Client: The target is a DUF7347 domain-containing protein from Nitrososphaerota: MIESMGDTQLRAKRTRIKILRAIVKKNGSACFSEIRTITGLSTGSIYYHLERMKNYVLKNSKYYVITKEGMDLLVEIDKRKDFALSTKLI

The starting nanobody is: ELQLVESGGGLVQAGGSLTVSCAASGRISSNYVMGWSRQAPGKERELVAVIYPLDYTYYADTVKGRFTISRDNAKNTLYLQMNSLKPEDTAMYYCAARDPDDPDMSYWGQGTQVTVSG

Consultant: Every structure and binding effect here is a model's prediction, with no measurement behind it.

Client: The first candidate combines Pro53Leu in CDR2 with Arg98Tyr in CDR3. The proline touches target Val24, and the arginine forms salt bridges with target Asp78 and Asp82. Does the pair help or hurt?

Consultant: It is predicted to hurt, and no reliable pose emerges. Losing charge pairing or loop rigidity could be responsible, but the two effects are entangled.

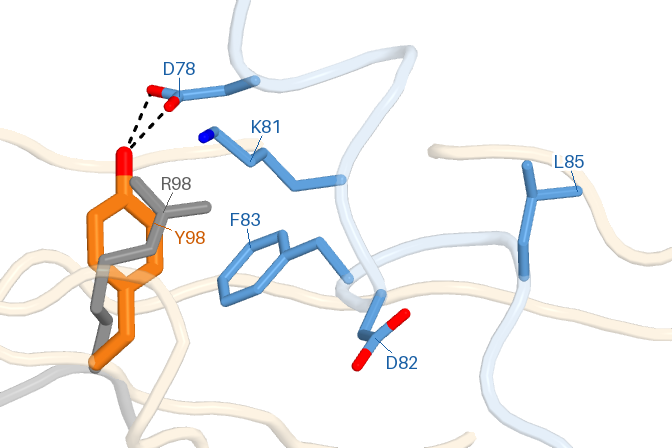
Arg98Tyr near target Asp78 and Asp82, with the old side chain gray, the new one orange and target residues blue. Dashes in these pictures mark polar contacts in a single prediction; a bond that most other predictions lack is treated as absent in the text.

Client: Binder Asn31 in CDR1 hydrogen-bonds to the backbone of target Lys25, and Tyr52 in CDR2 rests on target Val75. How does Asn31Phe with Tyr52Leu compare with the incumbent?

Consultant: Its predicted affinity falls short. The binding geometry is uncertain, and neither replacement can be blamed alone.

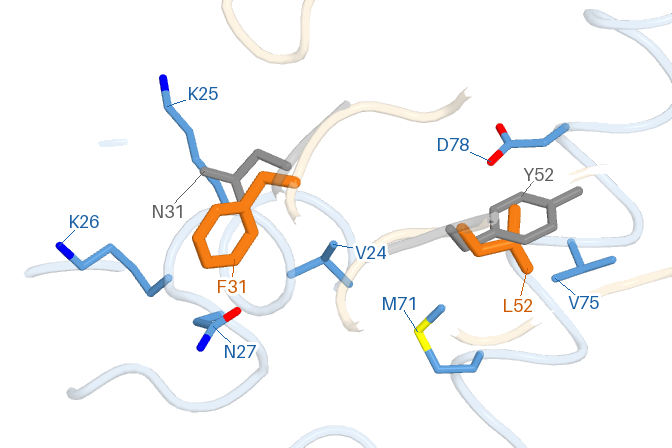
Tyr52Leu and Asn31Phe, laid onto the earlier pose, near target Lys25 and Val75.

Client: Binder Tyr56 in CDR2 lies against target Lys68 and Met71. How would you categorise Tyr56Glu?

Consultant: Affinity-reducing in the model, with no dependable pose. Glutamate probably covers a greasy methionine poorly, even with a lysine nearby.

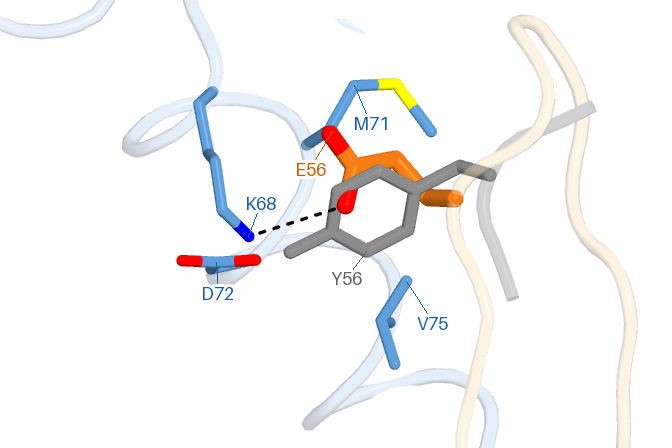
Tyr56Glu near target Lys68 and Met71.

Client: Binder Tyr58 in CDR2 contacts target Val75 and Lys79. Suppose I claim Tyr58Phe binds better. Do you agree?

Consultant: I disagree; it is predicted to be about equal, so the incumbent stays. Phenylalanine keeps the Lys79 contact, suggesting the hydroxyl adds little in this design.

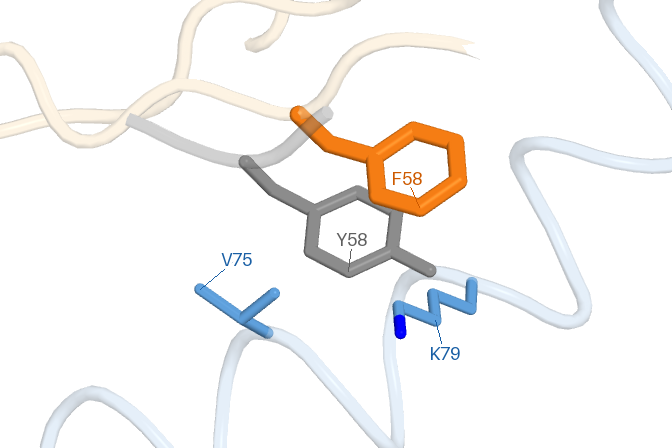
Tyr58Phe beside target Val75 and Lys79.

Client: Arg98Tyr returns with Asp104Ala, also in CDR3. The arginine pairs with target Asp78 and Asp82, the aspartate with target Lys81. Help or hurt?

Consultant: Neither, by prediction, and the pair is not kept. In a shifted pose, binder Tyr98 hydrogen-bonds to target Asp82 and Ala104 grazes target Lys88, while binder Asn31 loses its hydrogen bond and Pro103 leaves target Arg21. Apparently another arrangement can compensate for those salt bridges.

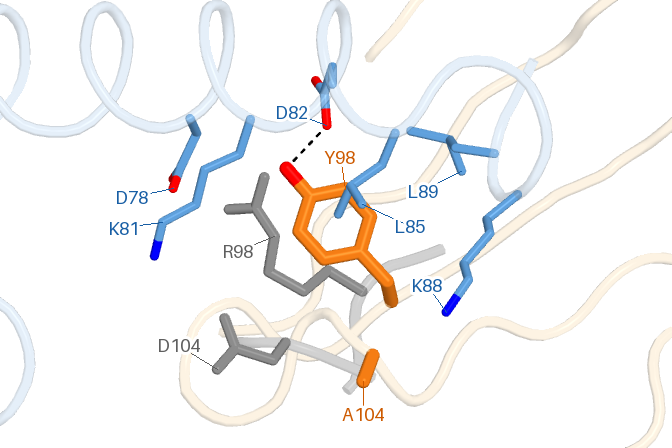
Arg98Tyr and Asp104Ala near target Asp78, Lys81, Asp82 and Lys88.

Client: How does Tyr56Leu compare, replacing the ring that meets target Lys68 and Met71?

Consultant: It is expected to bind more weakly than the incumbent, and its placement is unresolved. Hydrophobicity alone seems insufficient here; tyrosine's shape may matter.

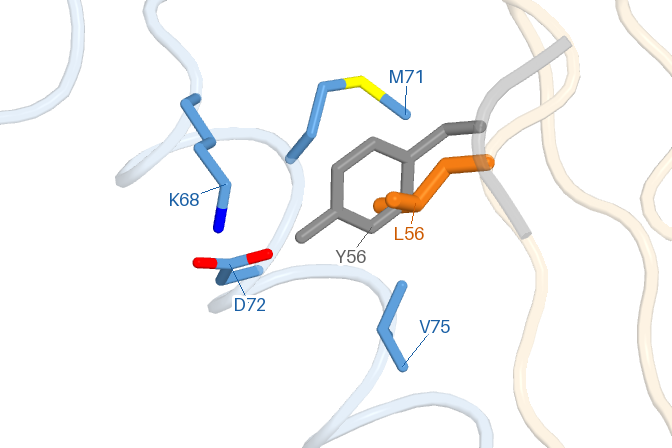
Tyr56Leu near target Lys68, Met71 and Val75.

Client: Categorise Arg98Pro, which removes the binder's bridges to target Asp78 and Asp82.

Consultant: Affinity-reducing, as computed, without a trustworthy pose. Proline offers those carboxylates neither charge nor a hydrogen-bond donor, and it may distort CDR3.

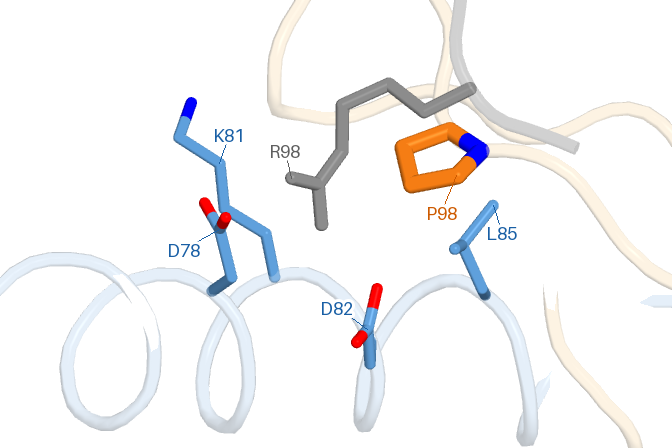
Arg98Pro, laid onto the earlier pose, near target Asp78 and Asp82.

Client: Tyr58Gln with Arg98Gln replaces the ring on target Val75 and Lys79 and the charge facing target Asp78 and Asp82. This binds better: agree or disagree?

Consultant: Disagree; modelled binding is worse, and no pose is convincing. Lost packing, lost charge pairing or both could explain it.

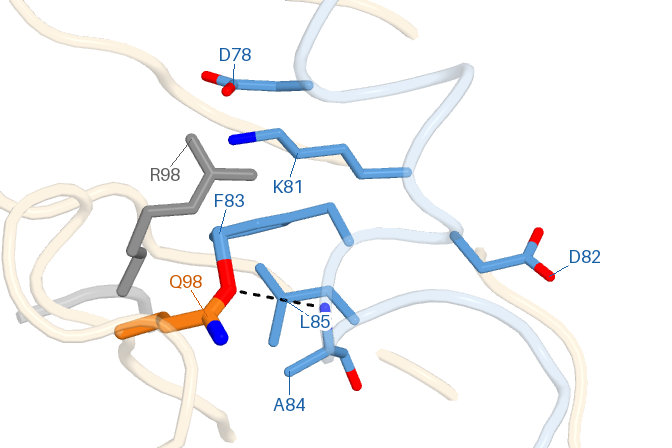
Arg98Gln near target Asp78 and Asp82.

Client: Binder Asp101 in CDR3 forms a salt bridge with target Lys25. Does Asp101Gln help or hurt?

Consultant: Neither, in the prediction. That hints the bridge is dispensable, though the pose is too uncertain to say why. The starting design remains the incumbent.

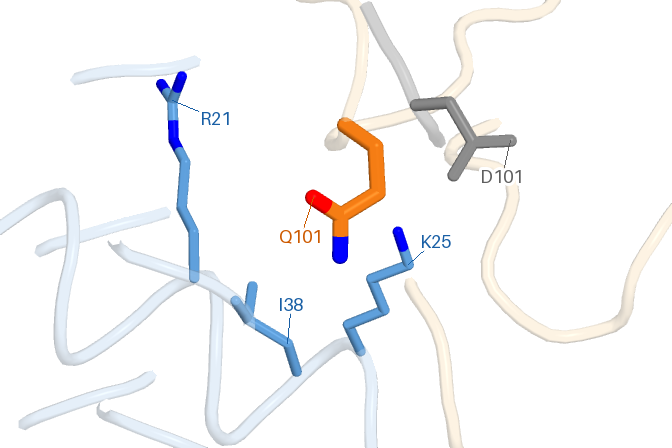
Asp101Gln, laid onto the earlier pose, near target Arg21 and Lys25.

Client: Binder Met105 in CDR3 has no steady contact with the target. How does Met105Trp compare?

Consultant: It outperforms the incumbent in predicted affinity and is carried forward. The tryptophan hydrogen-bonds to target Asp82, and binder Pro103 gains contact with target Lys81. The likely advantage is the indole NH, a donor that methionine's side chain lacks.

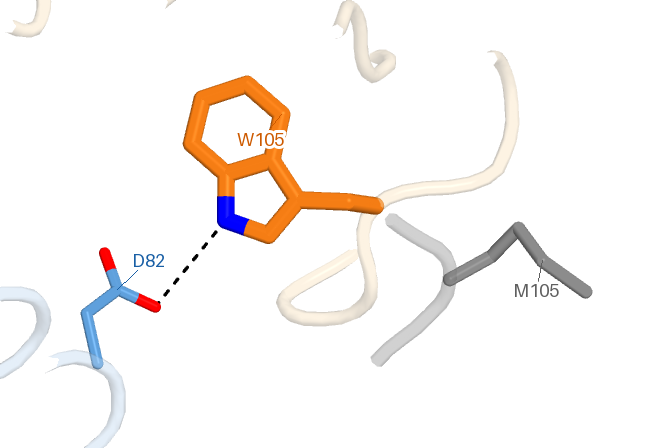
Met105Trp beside target Asp82.

Client: In this new incumbent, binder Tyr56 rests on target Met71. Which category fits Tyr56Trp?

Consultant: Affinity-reducing, the model says. The larger ring touches target Lys68 and Met71, but the pose shifts, and binder Trp105 and Pro103 lose the contacts they just gained. Extra bulk here seems to disturb the fit elsewhere.

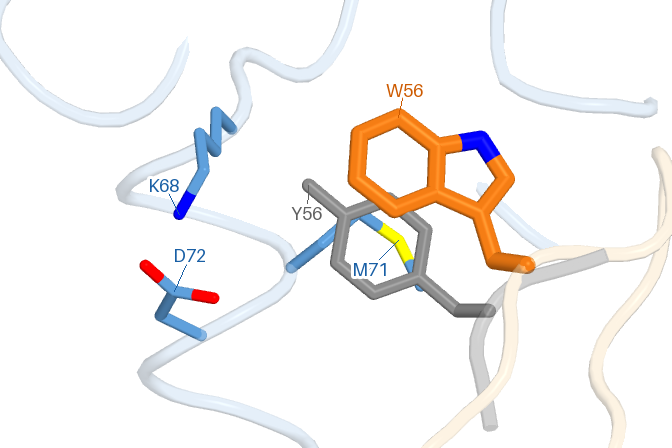
Tyr56Trp near target Lys68, Met71 and Asp72.

Client: Binder Tyr52 now sits against target Met71, Val75 and Asp78, hydrogen-bonding to the last. Would you agree that Tyr52Phe binds better?

Consultant: No; it is predicted to bind far worse, with no settled pose. Only the hydroxyl is removed, which points to the bond with Asp78 as important.

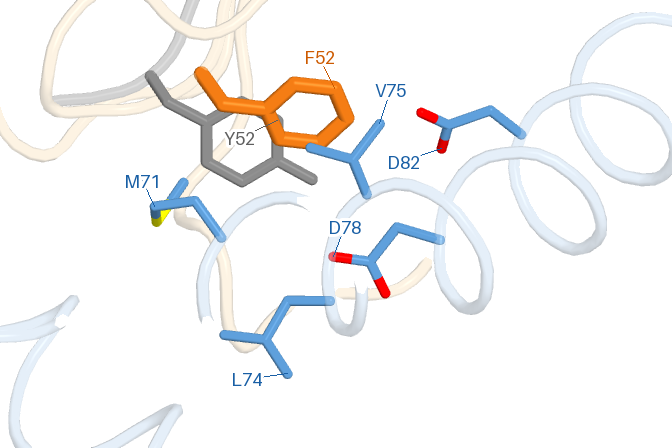
Tyr52Phe near target Met71, Val75 and Asp78.

Client: Next come Asn31Tyr and Pro100Phe. The asparagine bonds to the backbone of target Lys25, and the CDR3 proline touches target Val24 and Lys25. Do they help or hurt?

Consultant: They help predicted binding, and both are kept. The pose shifts, placing binder Tyr31 on target Val24 and Lys25, and binder Phe100 on target Leu74 and Asp78. Binder Asp101 gains a salt bridge with target Arg21 and binder Leu54 adds packing, though some other contacts go. The rings may bury more surface, but neither earns the credit alone.

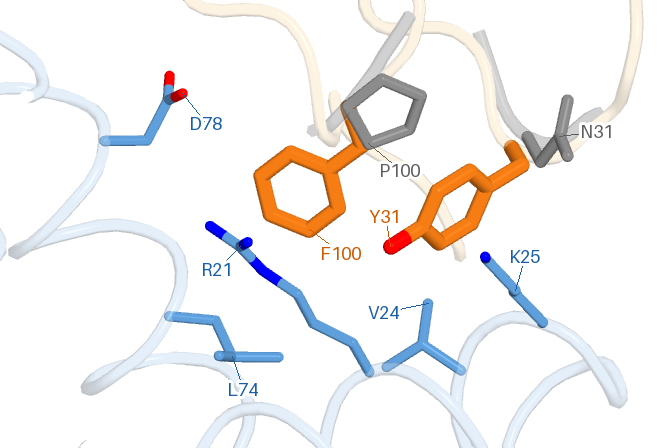
Pro100Phe and Asn31Tyr, with the old binder laid onto the new pose, near target Val24, Lys25, Leu74 and Asp78.

Client: How does Tyr31Asp compare, taking that new ring away from target Val24 and Lys25?

Consultant: It is computed to bind better and becomes the incumbent. The aspartate has no steady target contact. In another pose shift, binder Tyr52 gains target Met71 and Leu74, and framework Leu47 meets target Asp82, while contacts including binder Phe100's with Leu74 disappear. A negative charge may suit nearby target Arg21 and Lys25, but no direct contact explains the gain.

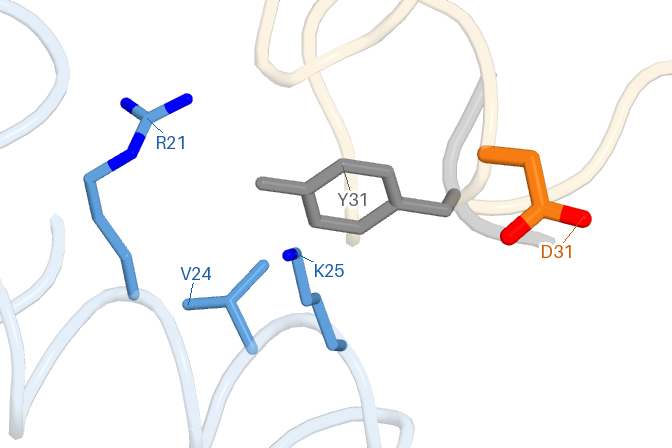
Tyr31Asp near target Arg21, Val24 and Lys25.

Client: Binder Val33 in CDR1 makes no consistent target contact. Categorise Val33Lys.

Consultant: Strongly affinity-reducing, by prediction. The lysine forms salt bridges with target Asp78 and Asp82, yet binder Asp101 loses its bridge to target Arg21. Perhaps burying another charge beside acids already served by binder Arg98 costs more than it returns.

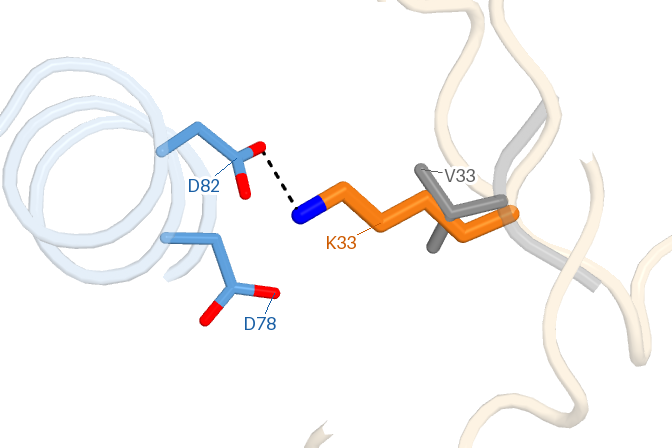
Val33Lys beside target Asp78 and Asp82.

Client: Binder Tyr52 now touches target Met71, Leu74 and Val75 and still bonds to Asp78. Claim: Tyr52Gly beats the incumbent. Agree?

Consultant: Disagree; expected binding is far worse, and the complex cannot be placed reliably. Glycine gives up both ring and hydroxyl, and may also loosen the loop.

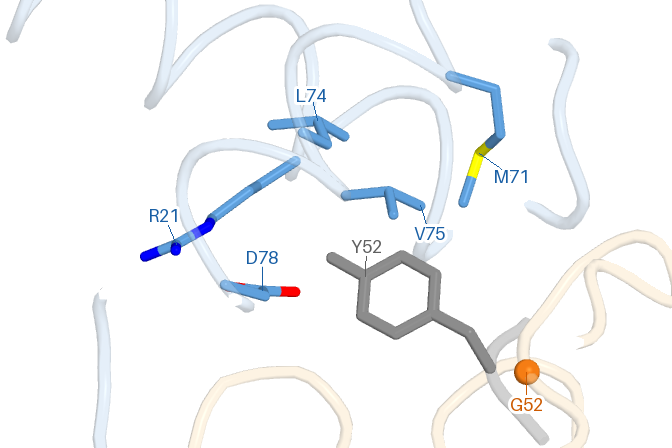
Tyr52Gly near target Met71, Leu74, Val75 and Asp78.

Client: Does Tyr52Ile, replacing the same ring and its bond to target Asp78, help or hurt?

Consultant: It hurts predicted binding. Isoleucine only brushes target Met71, Val75 and Asp78. Binder Asp99 gains a bridge to target Lys25, but binder Phe100 and Asp101 lose their bonds to target Arg21. The missing hydroxyl again seems relevant, though the contacts do not establish why isoleucine costs less than phenylalanine.

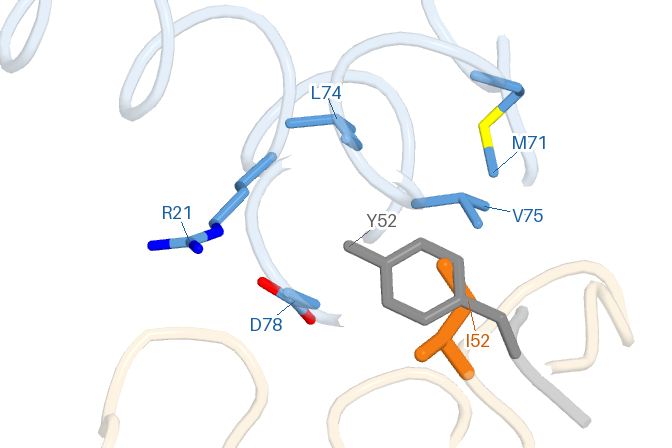
Tyr52Ile near target Arg21, Met71, Val75 and Asp78.

Client: Which design is best overall?

Consultant: The one carrying Asn31Asp, Pro100Phe and Met105Trp, which has a confidently modelled interface and is predicted to bind far better than the start: ELQLVESGGGLVQAGGSLTVSCAASGRISSDYVMGWSRQAPGKERELVAVIYPLDYTYYADTVKGRFTISRDNAKNTLYLQMNSLKPEDTAMYYCAARDFDDPDWSYWGQGTQVTVSG

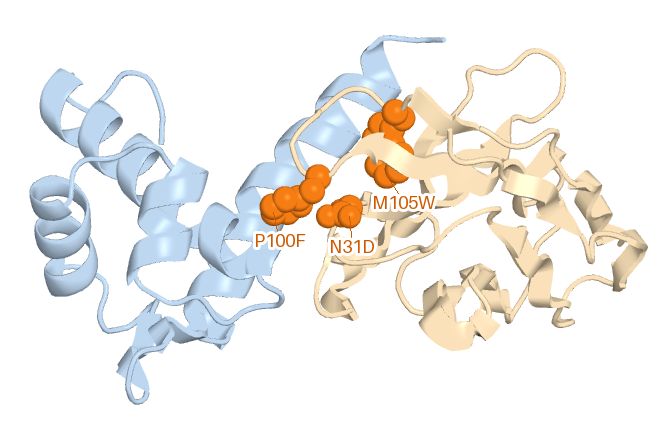
The whole final complex, target pale blue and binder pale orange, with side chains that differ from the start as orange spheres.

Client: What does this target want from a binder?

Consultant: The predictions favor CDR2 aromatics along the helical target surface from Met71 to Phe83. Binder position 52 prefers tyrosine, which combines packing with a hydrogen bond to target Asp78. At binder position 56, tyrosine beats glutamate, leucine and tryptophan. Position 58 tolerates phenylalanine in the starting design, although its tyrosine bonds to target Asp82 in the final one.

They also favor partners for the target's acids: binder Arg98 for Asp78 and Asp82, and binder Trp105 as a donor to Asp82. Around target Arg21, Val24 and Lys25, the favored design packs binder Phe100, whose contribution is never isolated, and pairs binder Asp101 with both basic residues. Aspartate is preferred to tyrosine at binder position 31.

The predictions argue against removing the binder's hydroxyl at 52, adding bulk at 56, placing proline at 98, or putting lysine at 33, however attractive its salt bridges look.